User: The target is an OsmC family protein with this sequence: METKVVWDGKMQFTGTTPSNFNIVMDAVPEHGGENKGPAPMELIPVALGGCTGMDVISILNKMKEKVEHFEMRITTERATEHPKVYTKVHIEYIFKGENLNEENIKKAIELSQNKYCSVSAILRGTAEVTYSYKIL

The starting design is an 81-residue minibinder: SSPEAKLERAREIGEEWLEEYLADPKAPAGFHEGNELEFFIDLMDMLIMRIENAGASEELTQEYIQMIEEMKERAREKAAQ

Where do they meet?

Model: The site is mostly helical. One target stretch runs from Met54 to Met63 and includes Ile59 and Lys62, while another runs from Glu103 to Tyr116 and includes Leu111 and Lys115. The binder's third helix spans both, and its first two helices and a loop meet the former. All structures and effects here are computed, by comparing predicted interfaces, and none is measured.

User: What does p.Leu43Gln do in the binder's third helix?

Model: It is predicted to weaken binding. Leu43 rests against target Lys62, whereas the glutamine variant cannot be placed reliably on the target. A polar amide may suit this spot poorly, but there are no dependable new contacts to confirm that. Leucine stays.

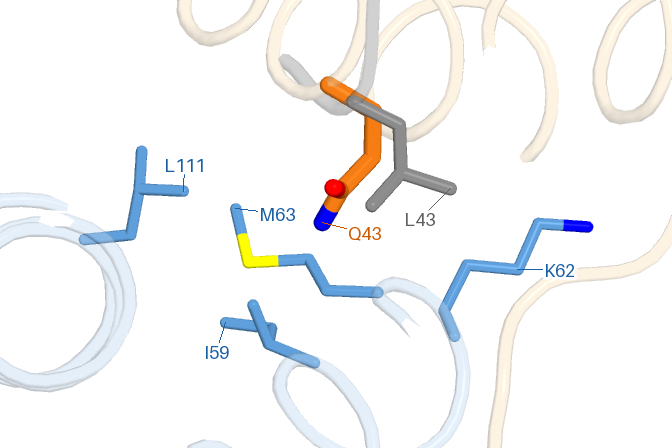
The change p.Leu43Gln, with the old side chain gray, the new one orange, and target Ile59, Lys62, Met63 and Leu111 blue. The close-ups each come from a single predicted structure, whose polar contacts are dashed; a bond that most other predictions lack is treated as absent in the text.

User: And p.Pro28Phe, in the second helix?

Model: The predicted effect is large and positive, making this the best design so far. Pro28 lies against target Ser58, while Phe28 lies against Lys62 and forms a backbone hydrogen bond to it. Binder Glu16 also gains a salt bridge with target Lys64, and binder Phe39 reaches Lys62. Replacing the constrained proline may let the binder settle more closely around that lysine.

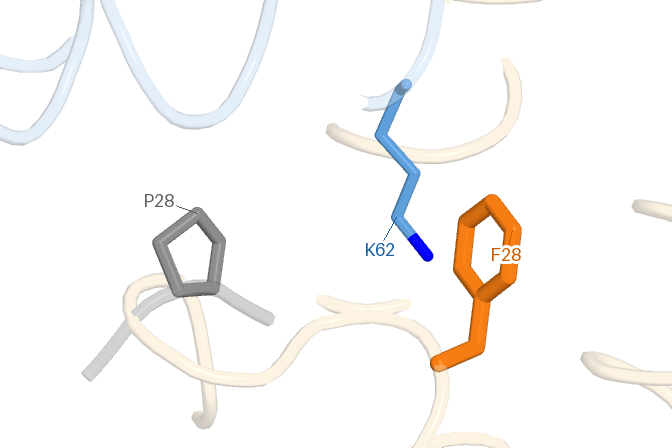
The change p.Pro28Phe beside target Lys62, with the old binder laid onto the new pose.

User: What about p.Phe31Asp, in the loop?

Model: Binding is predicted to weaken, so Phe31 remains. Its ring covers target Met54 and Asp55, whereas aspartate only grazes Met54. Binder Phe39 also loses target Lys62, although binder Leu43 gains Ile59. The likely costs are lost nonpolar surface and a negative charge close to Asp55.

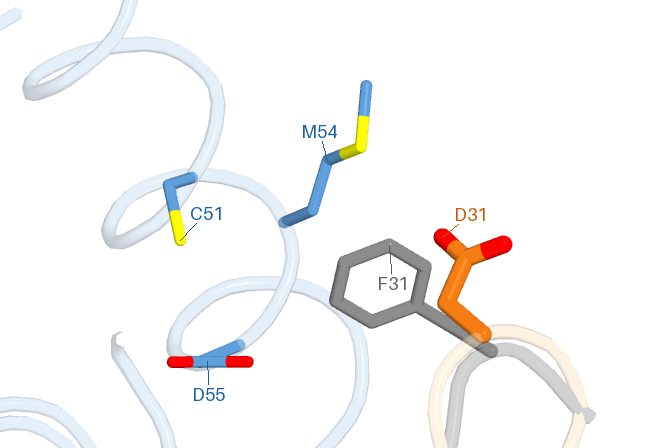
The change p.Phe31Asp with target Cys51, Met54 and Asp55.

User: How does p.Trp17Asn fare in the first helix?

Model: It is predicted to strengthen binding greatly and is carried forward. Tryptophan leans on target Lys62 and Met63, while asparagine hydrogen-bonds to the Lys62 backbone. Binder Ile13 now meets target Met63 and Lys64, and binder Leu43 meets Ile59, though binder Glu38 loses its backbone hydrogen bond to Tyr116. Removing the bulky indole plausibly gives neighboring side chains room to approach.

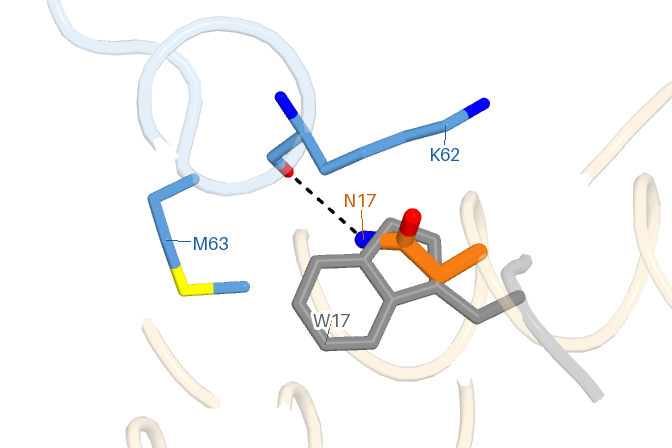
The change p.Trp17Asn with target Lys62 and Met63.

User: What happens with p.Asp42His, in the third helix?

Model: This step has a negative predicted effect and is set aside. Asp42 touches target Leu111, forms a salt bridge with Lys115 and hydrogen-bonds to Tyr116. Histidine sits against Leu111 and Tyr116 but makes neither polar link, which probably accounts for the decline. A hydrogen bond from binder Asn53 to target Glu103 also disappears.

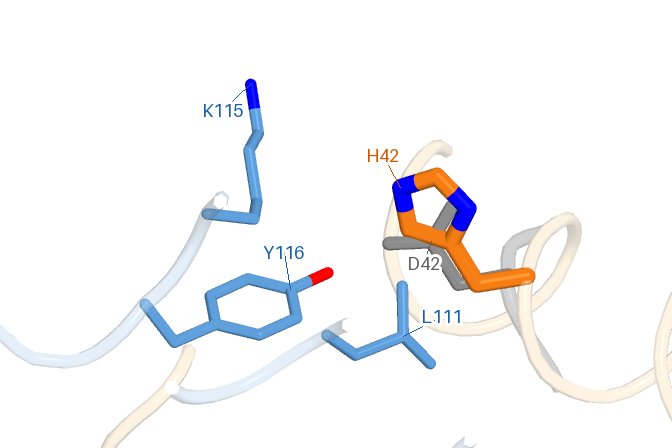
The change p.Asp42His with target Leu111, Lys115 and Tyr116.

User: And p.Met49Asp, farther along that helix?

Model: Predicted binding is essentially unchanged, so methionine stays. Its contacts with target Glu103 and Lys107 give way to a salt bridge with Lys107, and binder Asn53 loses its hydrogen bond to Glu103. The new charge pair may simply offset what is lost.

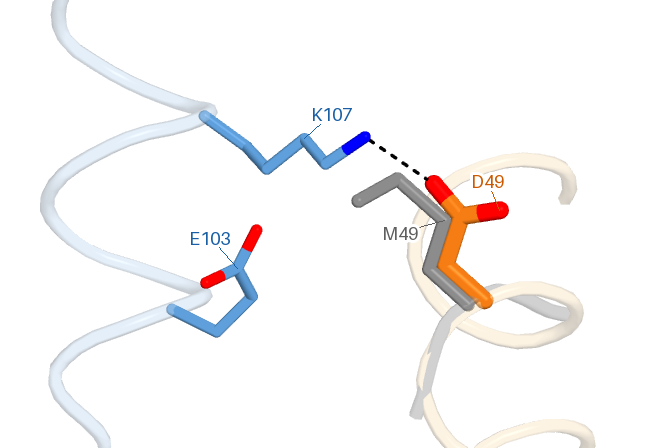
The change p.Met49Asp with target Glu103 and Lys107.

User: What does p.Asp42Leu do?

Model: It is predicted to weaken binding and is not kept. Leucine touches target Leu111 and Lys115 but cannot reproduce aspartate's salt bridge or hydrogen bond. Binder Met49 also comes away from target Glu103 and Lys107. Nonpolar contact seems a poor substitute for the carboxylate.

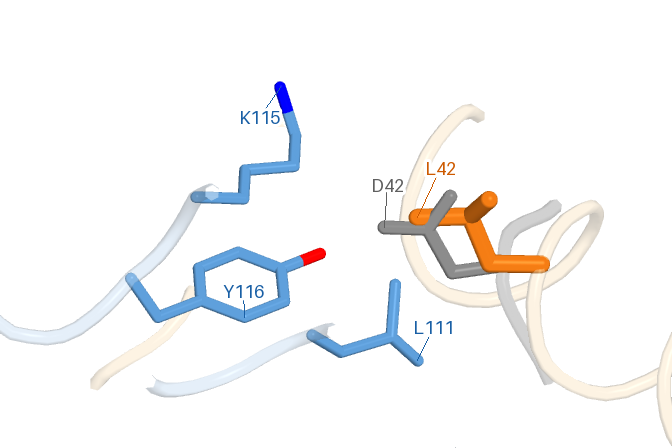
The change p.Asp42Leu with target Leu111, Lys115 and Tyr116.

User: How about p.Asp42Trp?

Model: The predicted effect is strongly negative, and Asp42 remains. Of aspartate's target partners, tryptophan retains only Leu111. Nearby, binder Glu38 no longer lies against target Lys115, and binder Leu43 loses Ile59. The large ring may disturb its neighbors in addition to removing the polar links.

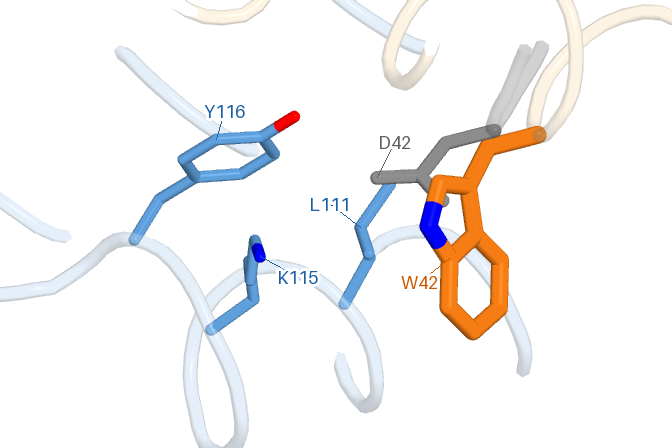
The change p.Asp42Trp with target Leu111, Lys115 and Tyr116.

User: What comes of p.Arg50Val, also in the third helix?

Model: Binding is predicted to strengthen, and this becomes the best design so far. Arginine only brushes target Met63, Glu65, Asn101 and Asn104, and valine brushes the same residues except Glu65. Binder Asn53 loses its hydrogen bond to target Glu103. These contacts do not explain the gain.

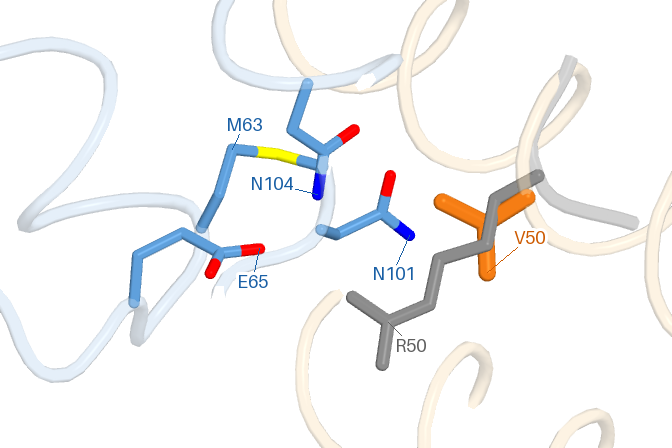
The change p.Arg50Val with target Met63, Glu65, Asn101 and Asn104.

User: And p.Asp42Met?

Model: The predicted effect is negative, so aspartate is retained. Methionine reaches target Leu111, Lys115 and Tyr116, the same partners as aspartate, but without the salt bridge or hydrogen bond. Every replacement tried here loses those links, which suggests that they matter more than touching the right residues.

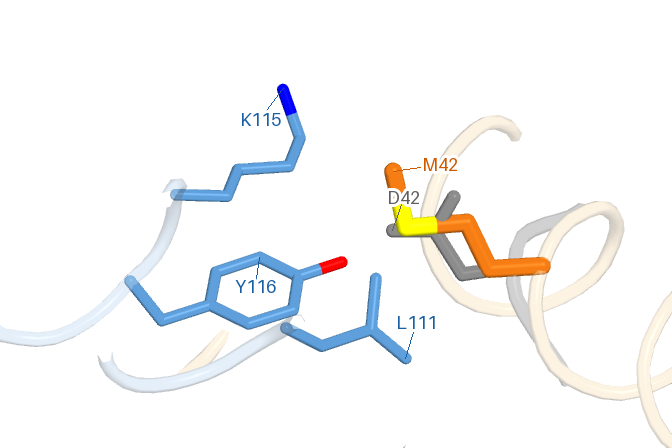
The change p.Asp42Met with target Leu111, Lys115 and Tyr116.

User: What is the effect of p.Phe39Leu, in the third helix?

Model: It is predicted to be about neutral, and Phe39 stays. The ring contacts target Ile59, Lys62 and Tyr116, while leucine keeps Lys62 and makes a backbone hydrogen bond to Tyr116. Binder Asn35 gains contact with Tyr116, and binder Glu20 loses its salt bridge with Lys62. A smaller hydrophobic residue appears workable.

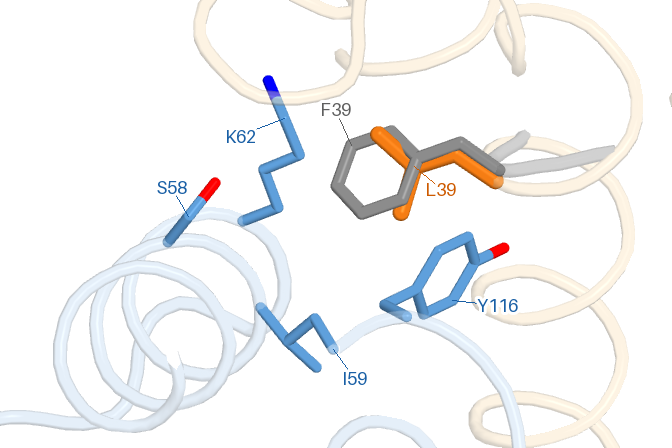
The change p.Phe39Leu with target Ser58, Ile59, Lys62 and Tyr116.

User: What about p.Glu16Tyr, in the first helix?

Model: Predicted binding holds about level, so the change is not adopted. Glutamate both lies along target Lys64 and pairs with its charge, whereas tyrosine only lies along it. Either the salt bridge contributes little or the ring compensates for it.

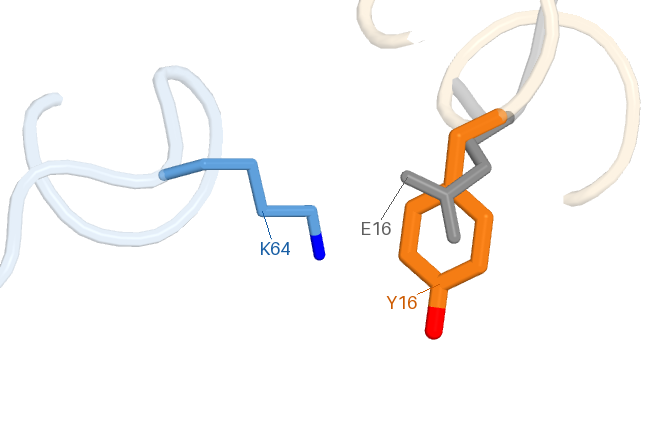
The change p.Glu16Tyr with target Lys64.

User: How does p.Met46Gly fare in the third helix?

Model: It is predicted to weaken binding sharply, and Met46 stays. Methionine bridges both target stretches, touching Ile59, Met63, Asn104, Lys107 and Leu111, while glycine scarcely reaches Lys107. Removing the side chain probably leaves a hollow in the middle of the interface, and glycine may also loosen the helix.

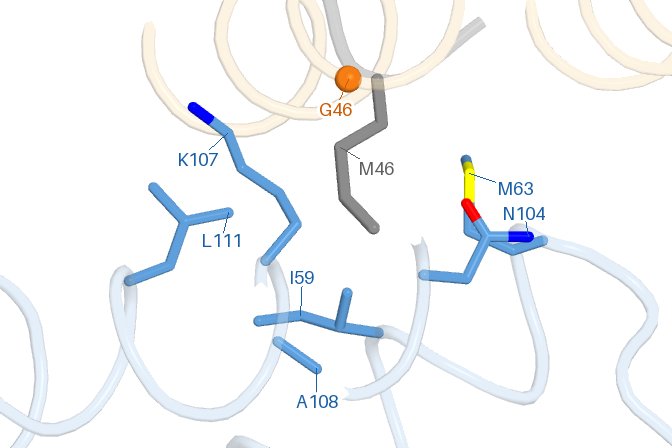
The change p.Met46Gly with target Ile59, Met63, Asn104, Lys107, Ala108 and Leu111.

User: And p.Glu20Ser, in the first helix?

Model: This step makes little predicted difference, so Glu20 remains. Its salt bridge with target Lys62 disappears, and serine finds no lasting partner. That charge pair seems dispensable, as salt bridges often are when water competes for them.

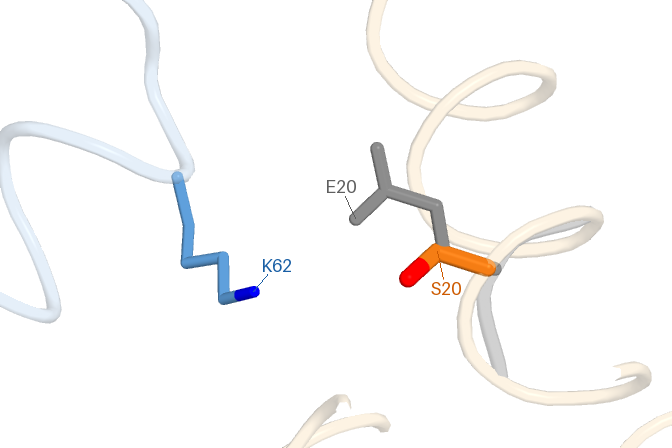
The change p.Glu20Ser with target Lys62.

User: What does p.Asn17Phe do?

Model: The predicted effect is roughly neutral, and asparagine stays. Phenylalanine trades the hydrogen bond to the target Lys62 backbone for contact with Lys62 and Met63, while binder Ile13 loses Met63. The hydrogen bond therefore appears replaceable.

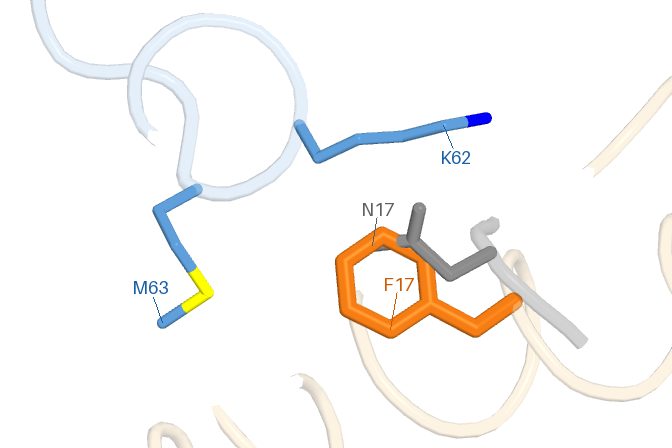
The change p.Asn17Phe with target Lys62 and Met63.

User: What happens with p.Ile13Met, in the first helix?

Model: Binding is predicted to weaken, so Ile13 is kept. Both side chains rest on target Met63 and Lys64, leaving the contacts without an explanation. The more rigid, branched isoleucine might simply fit better.

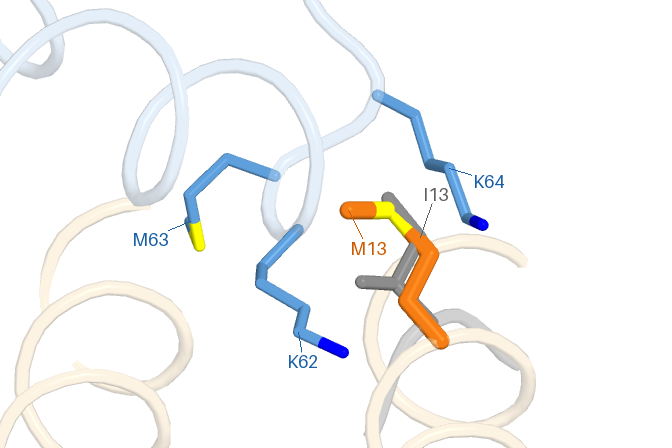
The change p.Ile13Met with target Lys62, Met63 and Lys64.

User: How about p.Asn17Leu?

Model: Predicted binding is much the same, and Asn17 remains. Leucine touches target Lys62 without the hydrogen bond, and binder Ile13 again loses Met63. Since asparagine, phenylalanine and leucine perform alike, the earlier gain here probably comes from removing tryptophan's bulk.

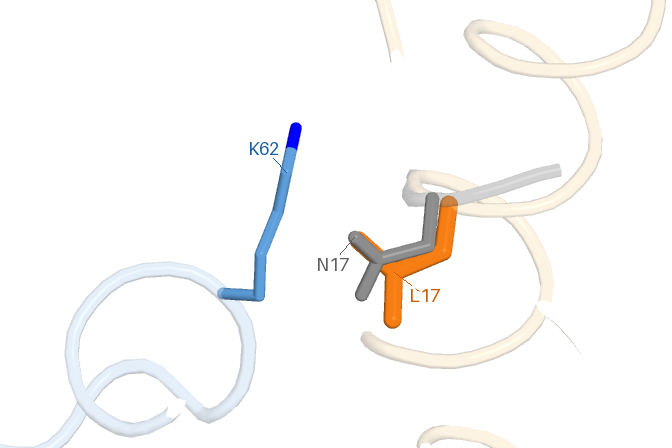
The change p.Asn17Leu with target Lys62.

User: And p.Phe39Asn?

Model: Its predicted effect is large and negative, so Phe39 stays. The ring's contacts with target Ile59, Lys62 and Tyr116 shrink to a faint touch on Tyr116. Binder Phe28 also loses its backbone hydrogen bond to Lys62, though binder Ala27 gains one. Because the similarly sized leucine is tolerated, this position seems to need hydrophobicity more than an aromatic ring.

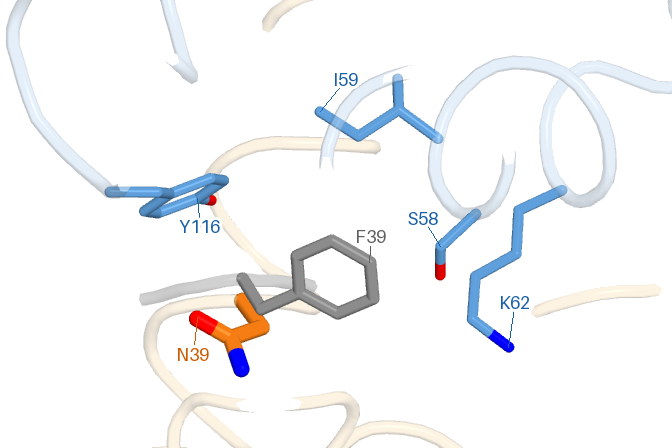
The change p.Phe39Asn with target Ser58, Ile59, Lys62 and Tyr116.

User: What comes of p.Met49His?

Model: No appreciable shift in binding is predicted, and methionine is retained. In the best design so far, Met49 touches target Glu103, and histidine adds Lys107. With aspartate also neutral, the position appears to accept quite different chemistries.

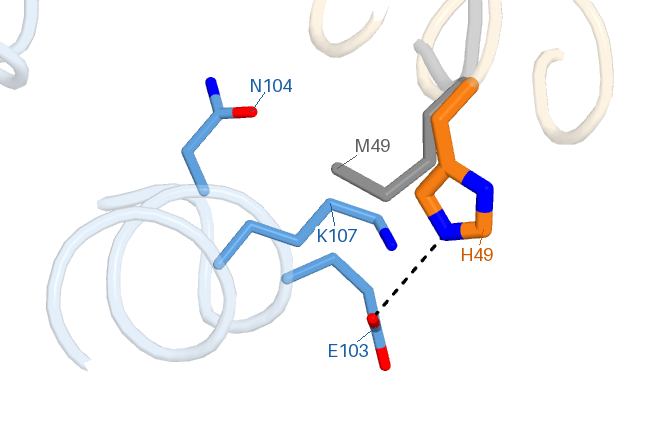
The change p.Met49His with target Glu103, Asn104 and Lys107.

User: Which design is best overall?

Model: It is p.Trp17Asn/p.Pro28Phe/p.Arg50Val, which has a confidently modelled interface and is predicted to bind far more strongly than the start.

Its sequence is: SSPEAKLERAREIGEENLEEYLADPKAFAGFHEGNELEFFIDLMDMLIMVIENAGASEELTQEYIQMIEEMKERAREKAAQ

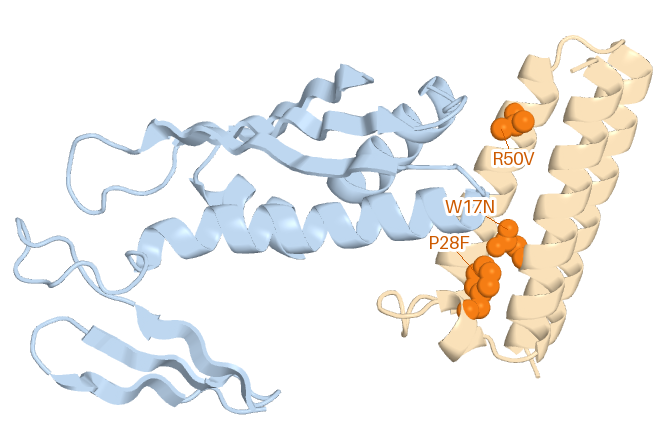
The whole final complex, with the target pale blue, the binder pale orange and the side chains that differ from the start as orange spheres.

User: What does this target want from a binder?

Model: The predictions favor a hydrophobic face on the binder's third helix, set against target Ile59, Lys62, Met63, Leu111 and Tyr116. That means Met46, Leu43, and phenylalanine or leucine at position 39. Beside them, they favor Asp42, whose carboxylate links to target Lys115 and Tyr116.

Around this core, they favor binder Phe28 at target Lys62, Phe31 over Met54 and Asp55, and Ile13 against Met63 and Lys64. Valine is preferred to arginine at binder position 50, for unclear reasons. Position 17 accepts asparagine, phenylalanine or leucine, and positions 16, 20 and 49 tolerate the replacements tried.

They disfavor glycine at 46, asparagine at 39 and tryptophan at 17 or 42 most strongly, along with proline at 28. They also argue against the other replacements for Asp42, glutamine at 43, aspartate at 31 and methionine at 13.